The site on this FeS cluster biogenesis domain-containing protein from Brochothrix posed a mixed chemical problem. A binder had to cover exposed aromatic side chains, satisfy the backbone hydrogen-bonding groups along a strand edge, and accommodate a polar loop carrying a negative charge.

Target sequence: MNITMSQAVVDSLCVGATTKVITLYYTYESLNSCSCSDAGLFILSCSNAPLAPYDRPLKRSYPPVFTNVFSLTFMEEEMVLTRDSASGRLILSGQSGILSPNVKVLTHN

The starting design, an 84-residue minibinder, met this surface mainly with its first strand and its helix: QSRLRDRFPVRYQDPGGQVREAEFEGEIDLRRRRLIIREKGEDRPIVFRFRDNPRDPRPVDGQPLAPEERAAARFLAALAARLQ

Here is the predicted structure of the unmutated complex.
């Protein structure tokens, strides 16, 4: 399973970092006391080292991209990460089309 | 294989309005129509069953769920539906 992104995309995600590891995972984000507004999304984080428990590397990715087993079920064999010029949103695409039109980027502390 | 296990996070809003993250261990058993979650640091798992629709899991003991537990259950339910 492989992910492709341009150097411009990489640079926009990991500003100021000299060593870059990307964590890409799928989760639900429940933003109220009622679960009726839950949405599944891909989250991306850039860090200096792999984040536990995300120990599954995506094949031949640069920079290194890690995920977990459950997130793999929402991914495809060939993926591309791009930035939409009109909205500035980060888009994850696979062989079937757009997997996520708005990948959420979290800043690593 | 009809069983899948992993650790996974969920993000949820606590009663004070803060977005928090919780980590769970989870298991999907499609053959037995069960989902199992256990929050990291907790001893007791929560077991769910579903009939025809894995997106409608019901806790076996009928206990009310905390916000993070609801988020975890909904995540596993979505994953189970995708695996069918």
């Amino acid at each position: 399973m492989n992910i492709t992104m341009s150097q411009a995309v990489v640079d926009s995600l990991c500003v100021g970092a000299t060593t870059k590891v990307i964590t890409l995972y799928y989760t639900y984000e429940s933003l109220n006391s009622c679960s009726c507004s839950d949405a599944g999304l891909f989250i991306l984080s850039c860090s200096n080292a792999p984040l536990a428990p995300y120990d599954r590397p995506l094949k031949r990715s640069y920079p290194p991209v890690f995920t977990n087993v459950f997130s793999l079920t929402f991914m495809e064999e060939e993926m591309v990460l791009t930035r939409d010029s009109a909205s500035g949103r980060l888009i994850l695409s696979g062989q079937s089309g757009i997997l996520s039109p708005n990948v959420k980027v979290l800043t690593h502390n | 294989q009809s069983r899948l296990r992993d650790r996974f996070p969920v993000r949820y809003q606590d009663p004070g309005g803060q977005v928090r993250e919780a980590e769970f261990e989870g298991e999907i058993d499609l053959r037995r129509r069960r989902l199992i979650i256990r929050e990291k640091g907790e001893d007791r798992p929560i077991v769910f069953r579903f009939r025809d629709n894995p997106r409608d899991p019901r806790p076996v003991d009928g206990q009310p769920l905390a916000p993070e537990e609801r988020a975890a259950a909904r995540f596993l339910a979505a994953l189970a539906a995708r695996l069918q």

All structures and outcomes here came from a structure prediction model, so real binding may differ. Each trial was compared with the parent sequence, meaning the best design up to that point, and every substitution was in the binder.

## Trial 1: Leu4 and Val10

The first trial combined p.Leu4Phe and p.Val10Leu. Leu4 had rested on target Val69 and Phe70, while Val10 only grazed target Thr27 and Tyr28. Predicted affinity was essentially unchanged, and the parent sequence was kept. Phe4 made just a glancing contact with target Phe70 and Leu10 stayed peripheral, suggesting that the extra bulk found little to cover.

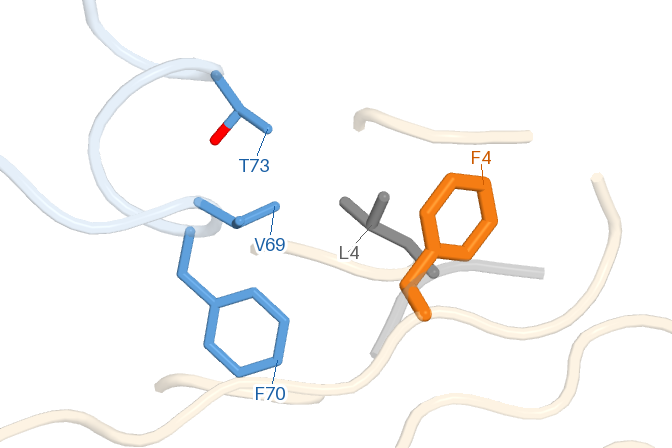
The p.Leu4Phe substitution, with the old side chain in gray, the new one in orange, and target Val69, Phe70 and Thr73 in blue. In every panel, a dashed line is a polar contact in that particular model; the text follows the consensus of the predictions, so the two can differ.

## Trial 2: Arg5 and Glu23

With p.Arg5Tyr and p.Glu23Lys, two charged residues at the rim were replaced. Arg5 had brushed target Val69 and Phe70, and Glu23 target Pro53. The pair was predicted to destabilize the complex severely, and the binder could not be placed reliably. Such light contacts did not explain so large a loss.

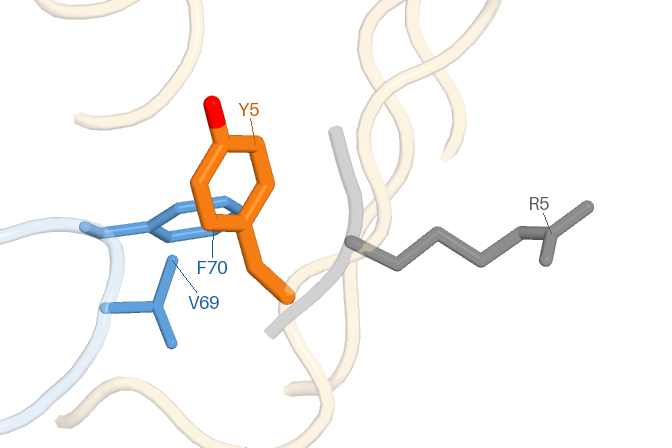
The p.Arg5Tyr substitution, overlaid on the parent's pose near target Val69 and Phe70.

## Trial 3: Gln13 and Arg82

This variant carried p.Gln13Leu and p.Arg82Trp. Gln13 had paired backbones with target Ser30 and touched Leu31; Arg82 had hydrogen-bonded to the backbone of target Thr73 and lain against Phe74. Predicted affinity was far lower, with no dependable binding mode. Either position may have been too exposed for a bulky hydrophobic residue.

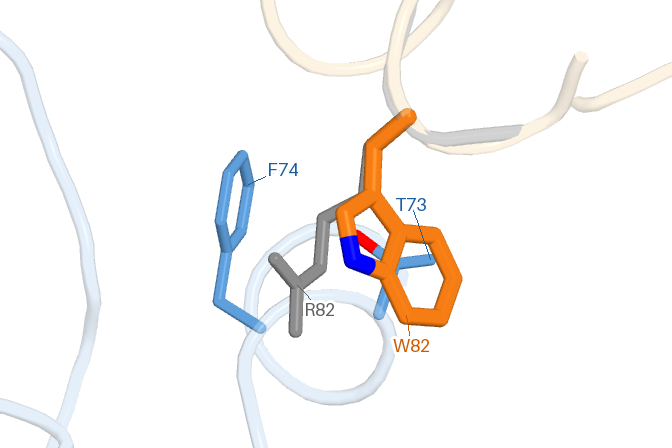
The p.Arg82Trp substitution beside target Thr73 and Phe74, superimposed on the parent's pose.

## Trial 4: Arg5 and Arg11

Next, p.Arg5Phe at the rim accompanied p.Arg11Asn. Arg11 had paired backbones with target Tyr28 and Ser30, touched target Leu106 and formed a salt bridge with target Glu29, despite the like charge of target Lys104 nearby. The variant was far inferior by the score, and its position was uncertain. Losing the salt bridge plausibly contributed, although the change at Arg5 might have sufficed.

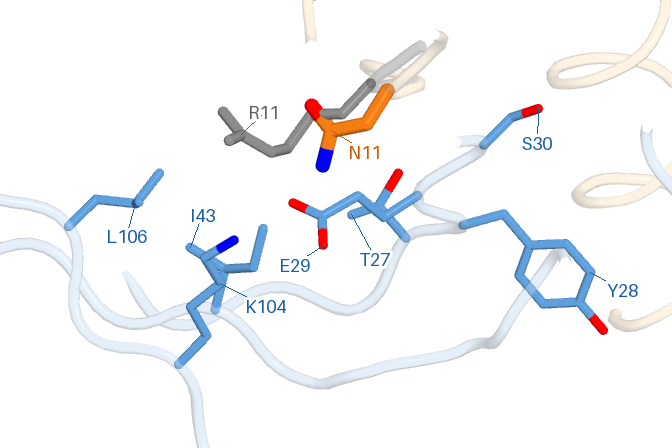
The p.Arg11Asn substitution on the parent's pose, among target Tyr28, Glu29, Ser30, Lys104 and Leu106.

## Trial 5: Phe75

The single substitution p.Phe75Arg replaced a ring nestled among target Tyr26, Thr27, Tyr28, Phe70 and Phe74. It was predicted to diminish binding sharply, and no convincing complex emerged. The likely cause was the cost of burying a charge in a largely aromatic patch.

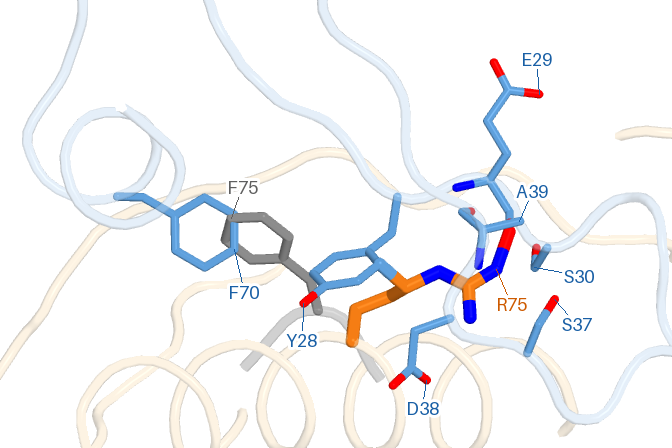
The p.Phe75Arg substitution with target Tyr28, Glu29, Ser30, Asp38 and Phe70.

## Trial 6: Arg74 and Arg82

Two helix arginines were exchanged in p.Arg74His and p.Arg82Glu. Arg74 had contacted target Tyr28 and Ser35 and formed a salt bridge with Asp38, while Arg82 had met target Thr73 and Phe74. Predicted affinity was lower, and the new contacts could not be assigned. Mostly neutral histidine would probably weaken the salt bridge, and glutamate could not donate arginine's hydrogen bond, but the two effects were not separated.

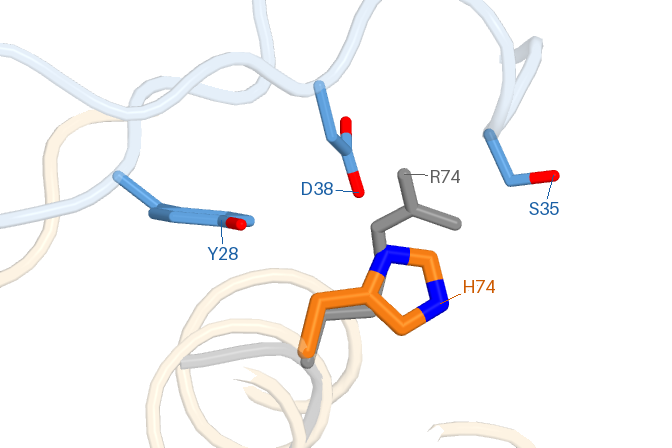
The p.Arg74His substitution near target Tyr28, Ser35 and Asp38.

## Trial 7: Arg5 and Glu23

Here p.Arg5Val and p.Glu23Ala shortened the side chains that had skimmed target Val69, Phe70 and Pro53. Together they were predicted to destabilize the complex greatly, leaving its arrangement unresolved. The contacts again offered no explanation; these charges may have supported the binder's own fold.

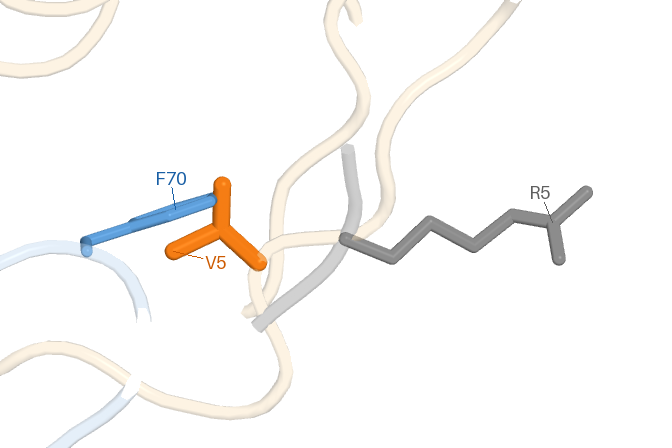
The p.Arg5Val substitution, placed on the parent's pose beside target Phe70.

## Trial 8: Arg5 and Leu76

The peripheral substitution p.Arg5Met was paired with p.Leu76Tyr, where leucine had leaned on target Phe70. By the score, the result was far inferior, and it lacked a reliable orientation. Tyrosine may have crowded the target's ring, or methionine, though long and flexible, may have lacked a needed charge.

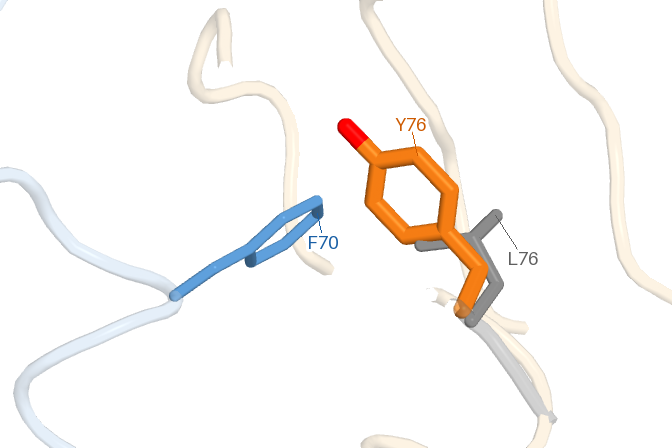
The p.Leu76Tyr substitution and target Phe70, with the variant overlaid on the parent's pose.

## Trial 9: Leu4 and Arg5

In p.Leu4Phe and p.Arg5Trp, aromatic rings replaced neighbors that had touched target Val69 and Phe70, Leu4 closely and Arg5 faintly. Predicted affinity was much lower, and no trustworthy interface formed. Since Phe4 had been tolerated in trial 1, suspicion fell on position 5, where every replacement had accompanied a large loss, though none was made alone.

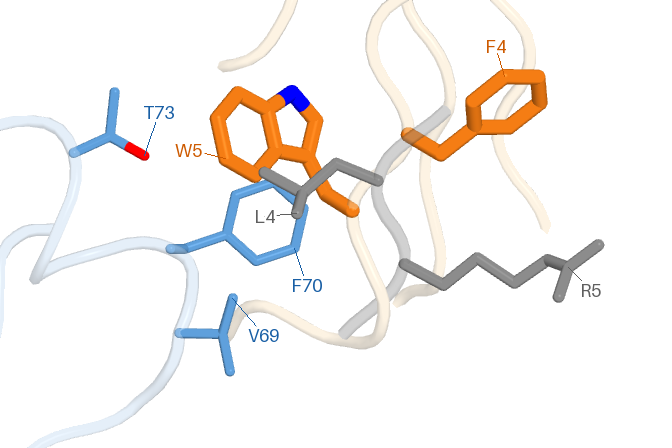
The p.Leu4Phe and p.Arg5Trp substitutions by target Val69, Phe70 and Thr73.

## Trial 10: Phe75 and Leu79

The helix received p.Phe75Met and p.Leu79Val. Phe75 had occupied the aromatic patch, and Leu79 had covered target Phe70, Thr73 and Phe74. The pair was predicted to boost binding greatly, and the variant became the parent sequence.

Met75 contacted target Tyr26, Tyr28, Phe70 and Phe74, and Val79 retained leucine's partners. Binder Ile28 now reached target Phe70, and binder Ala78 reached target Phe74. A flexible methionine and a shorter valine may have let the binder settle closer, though neither could be credited individually.

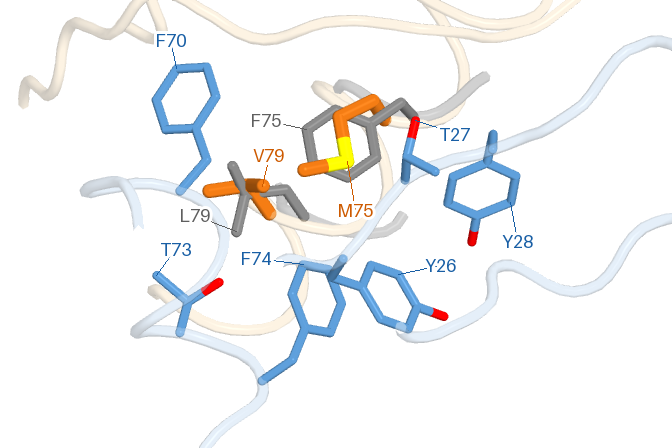
The p.Phe75Met and p.Leu79Val substitutions facing target Tyr26, Tyr28, Phe70, Thr73 and Phe74.

## Trial 11: Asp6 and Val79

This trial introduced p.Asp6Met and p.Val79Ser. Asp6 had hydrogen-bonded to target Asn68 and the backbone of Val69 and Phe70; Val79 had adjoined target Phe70, Thr73 and Phe74. Predicted affinity fell far below the parent's, with no well-defined complex. Methionine probably could not replace the carboxylate's hydrogen bonds, and serine offered the rings little nonpolar surface.

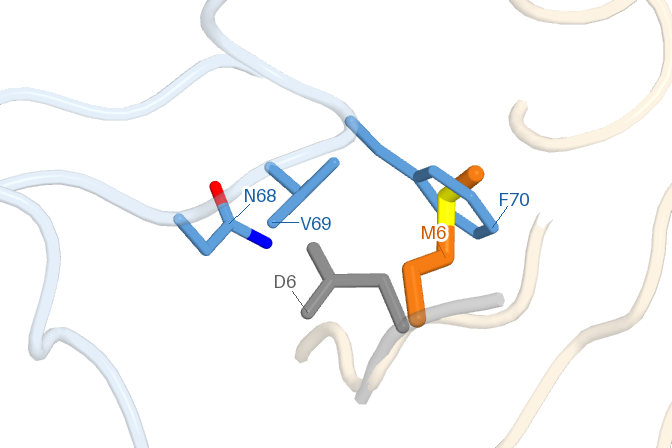
The p.Asp6Met substitution, superimposed on the parent's pose at target Asn68, Val69 and Phe70.

## Trial 12: Arg82

On its own, p.Arg82Lys altered the residue that had lain across target Thr73 and Phe74 and bonded to the former's backbone. The variant was level by the score and was not adopted. Lysine preserved the packing without the hydrogen bond, implying that this bond was dispensable when a long, positive side chain remained.

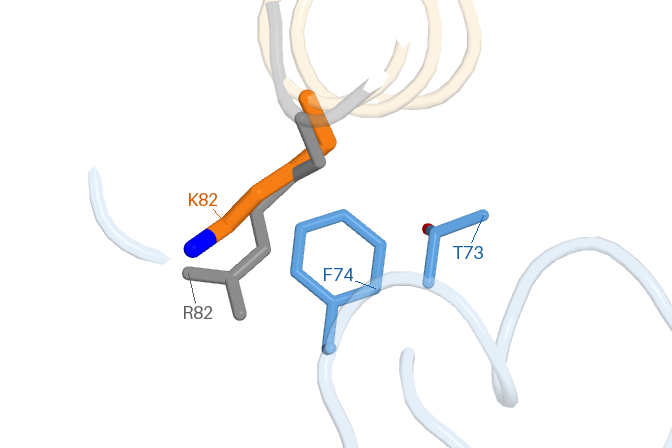
The p.Arg82Lys substitution next to target Thr73 and Phe74.

## Trial 13: Arg7

Before p.Arg7Tyr, the arginine had rested against target Pro53 while its backbone bonded to target Asn68. Predicted affinity hardly moved, so the parent sequence stood. Tyrosine kept both interactions, which apparently required no charge. Binder Arg70 also engaged target Asn32, Ser35 and Asp38, without evident net benefit.

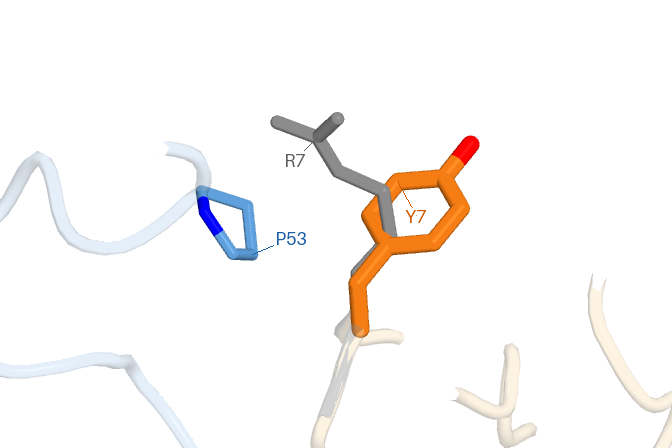
The p.Arg7Tyr substitution alongside target Pro53.

## Trial 14: Leu4 and Pro67

The substitutions p.Leu4Ile and p.Pro67Arg came together. Leu4 had sat on target Val69 and Phe70, whereas Pro67 scarcely reached target Ser30. They were predicted to stabilize the complex, and both were carried forward.

Ile4 contacted target Phe70, and Arg67 lay against target Ser30 and Asn32. Binder Arg70 gained a hydrogen bond to target Ser30, contact with Ser35 and a salt bridge with Asp38. Fuller coverage of the polar loop may have helped, but similar Arg70 contacts had brought no gain in trial 13, and isoleucine's share was unknown.

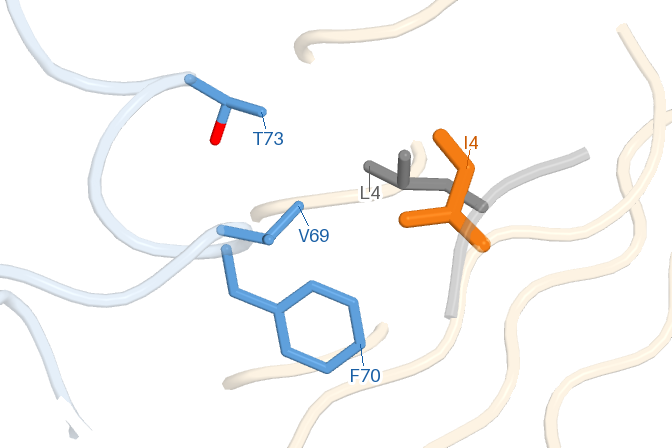
The p.Leu4Ile substitution with target Val69, Phe70 and Thr73.

## Trial 15: Phe8 and Ala78

Both p.Phe8Tyr and p.Ala78Thr added a hydroxyl group. Phe8 had touched target Phe70, and Ala78 target Tyr28 and Phe74. The combination was predicted to diminish binding severely, and the binder's placement became uncertain. These snug positions may have had no room for extra bulk or an unpaired polar group.

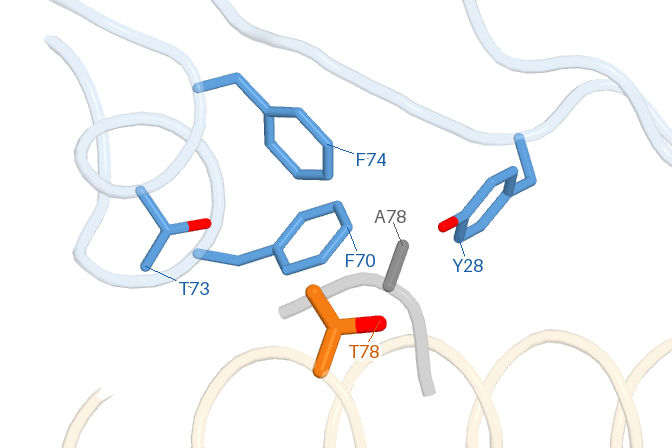
The p.Ala78Thr substitution amid target Tyr28, Phe70, Thr73 and Phe74.

## Trial 16: Pro9

The lone substitution p.Pro9Leu changed a strand residue that had contacted target Tyr25 and Tyr54 and made a backbone hydrogen bond to target Thr27. Predicted affinity was higher, making this the new parent sequence.

Leu9 kept that bond, added one from its backbone to target Tyr54, and nestled against target Leu51, Pro53 and Tyr54. Binder Glu21 bonded to target His108 and binder Ala71 met target Tyr28, although Met75 lost contact with target Phe74 and Val79 with target Thr73. Proline lacks an amide hydrogen, so the gain plausibly came from supplying a backbone donor along with a longer nonpolar side chain.

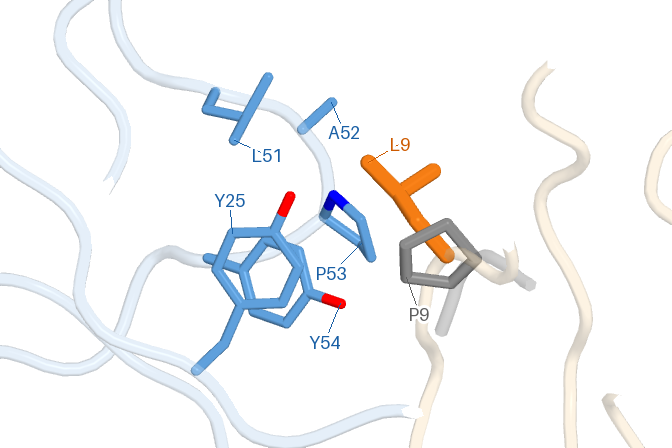
The p.Pro9Leu substitution among target Tyr25, Leu51, Pro53 and Tyr54.

## Trial 17: Asp6 and Glu23

Two acids were replaced through p.Asp6Leu and p.Glu23Arg. Asp6 had hydrogen-bonded to target Asn68, Val69 and Phe70, and Glu23 now rested on target Pro53. The variant proved far inferior by the score, without a credible docking arrangement. As in trial 11, losing the aspartate's bonds was a likely cause, though the charge reversal could also have mattered.

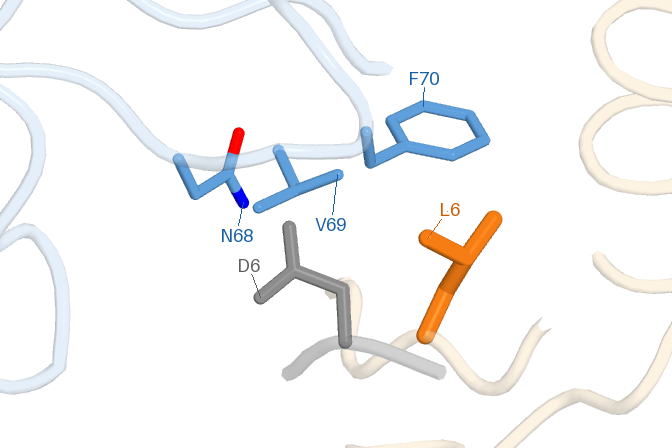
The p.Asp6Leu substitution at target Asn68, Val69 and Phe70.

## Trial 18: Arg7 and Leu76

This variant joined p.Arg7Ile with p.Leu76Tyr. Arg7 had engaged target Pro53 and Asn68, and Leu76 target Phe70. Predicted affinity was far lower. Both new residues nevertheless kept the same partners, so the contacts left the loss unexplained. Tyr76 had also featured in trial 8, making it a suspect, although it was never tested alone.

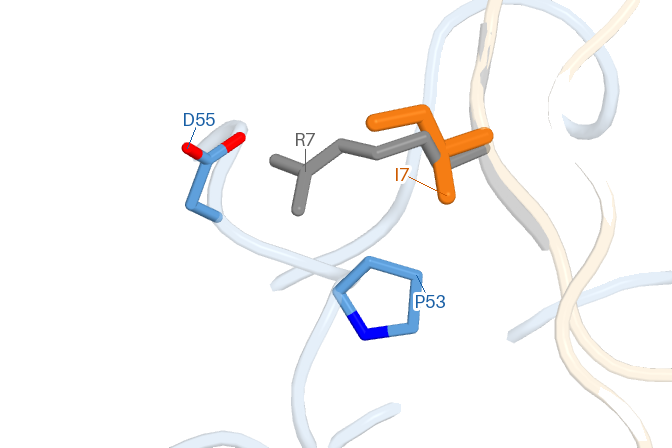
The p.Arg7Ile substitution near target Pro53 and Asp55.

## Trial 19: Leu9 and Arg70

The substitutions were p.Leu9Tyr and p.Arg70Met. Leu9 had lain against target Leu51, Pro53 and Tyr54; Arg70 had hydrogen-bonded to target Ser30, Asn32 and Ser33 and formed a salt bridge with Asp38. Predicted binding was about the same, and the parent sequence was retained.

Tyr9 kept leucine's interactions and added target Tyr25, whereas Met70 made no lasting contact and binder Arg74 lost some of its hold on the loop. Binder Arg7 and Gln13 gained hydrogen bonds to the target backbone at Ala52 and Asn32, respectively. Gains along the strand may have offset losses along the helix.

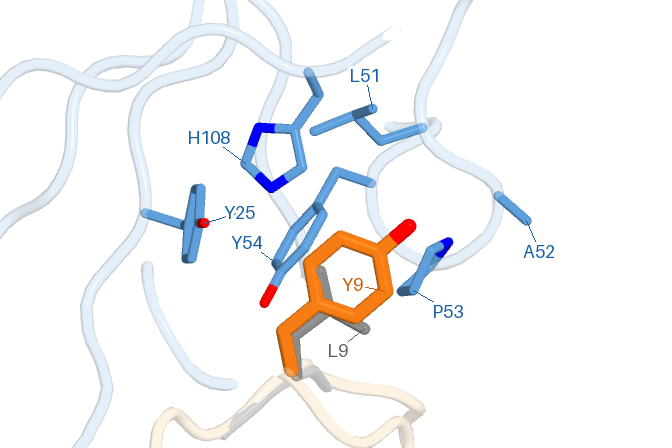
The p.Leu9Tyr substitution with target Tyr25, Leu51, Pro53, Tyr54 and His108.

## The resulting design and the target's preferences

The best design came from trial 16 and carried p.Leu4Ile, p.Pro9Leu, p.Pro67Arg, p.Phe75Met and p.Leu79Val. Its predicted affinity was far higher than that of the start, and its interface was modelled with confidence.

Final sequence: QSRIRDRFLVRYQDPGGQVREAEFEGEIDLRRRRLIIREKGEDRPIVFRFRDNPRDPRPVDGQPLAREERAAARMLAAVAARLQ

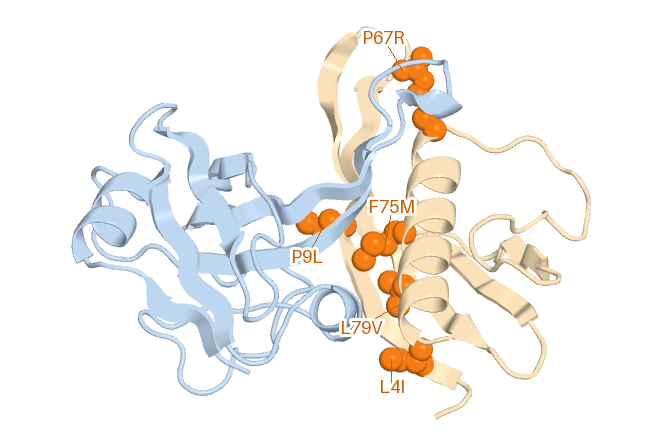
The whole final complex, with the target in pale blue, the binder in pale orange and side chains that differ from the start as orange spheres.

Over the target's aromatic patch of Tyr28, Phe70 and Phe74, the predictions favored nonpolar side chains of modest size: binder Met75 and Val79, flanked by Leu76, Ala78, Ile4 and Phe8. Along the binder's strand, they favored Asp6 for hydrogen bonding, a hydrophobic residue with a free backbone amide at position 9, and backbone pairing at positions 11 and 13, with Arg11 facing target Glu29. Binder arginines at 67, 70 and 74 suited the target's polar loop and its Asp38, although Arg70 appeared replaceable in one combination. Binder position 7 accepted tyrosine, and position 82 lysine.

The predictions most directly disfavored arginine at binder position 75. On the weaker evidence of paired substitutions, they also argued against replacing binder Arg5, Asp6, Arg11 or Glu23, removing the positive charge at 74 or 82, and adding hydroxyl-bearing side chains at 8, 76, 78 or 79.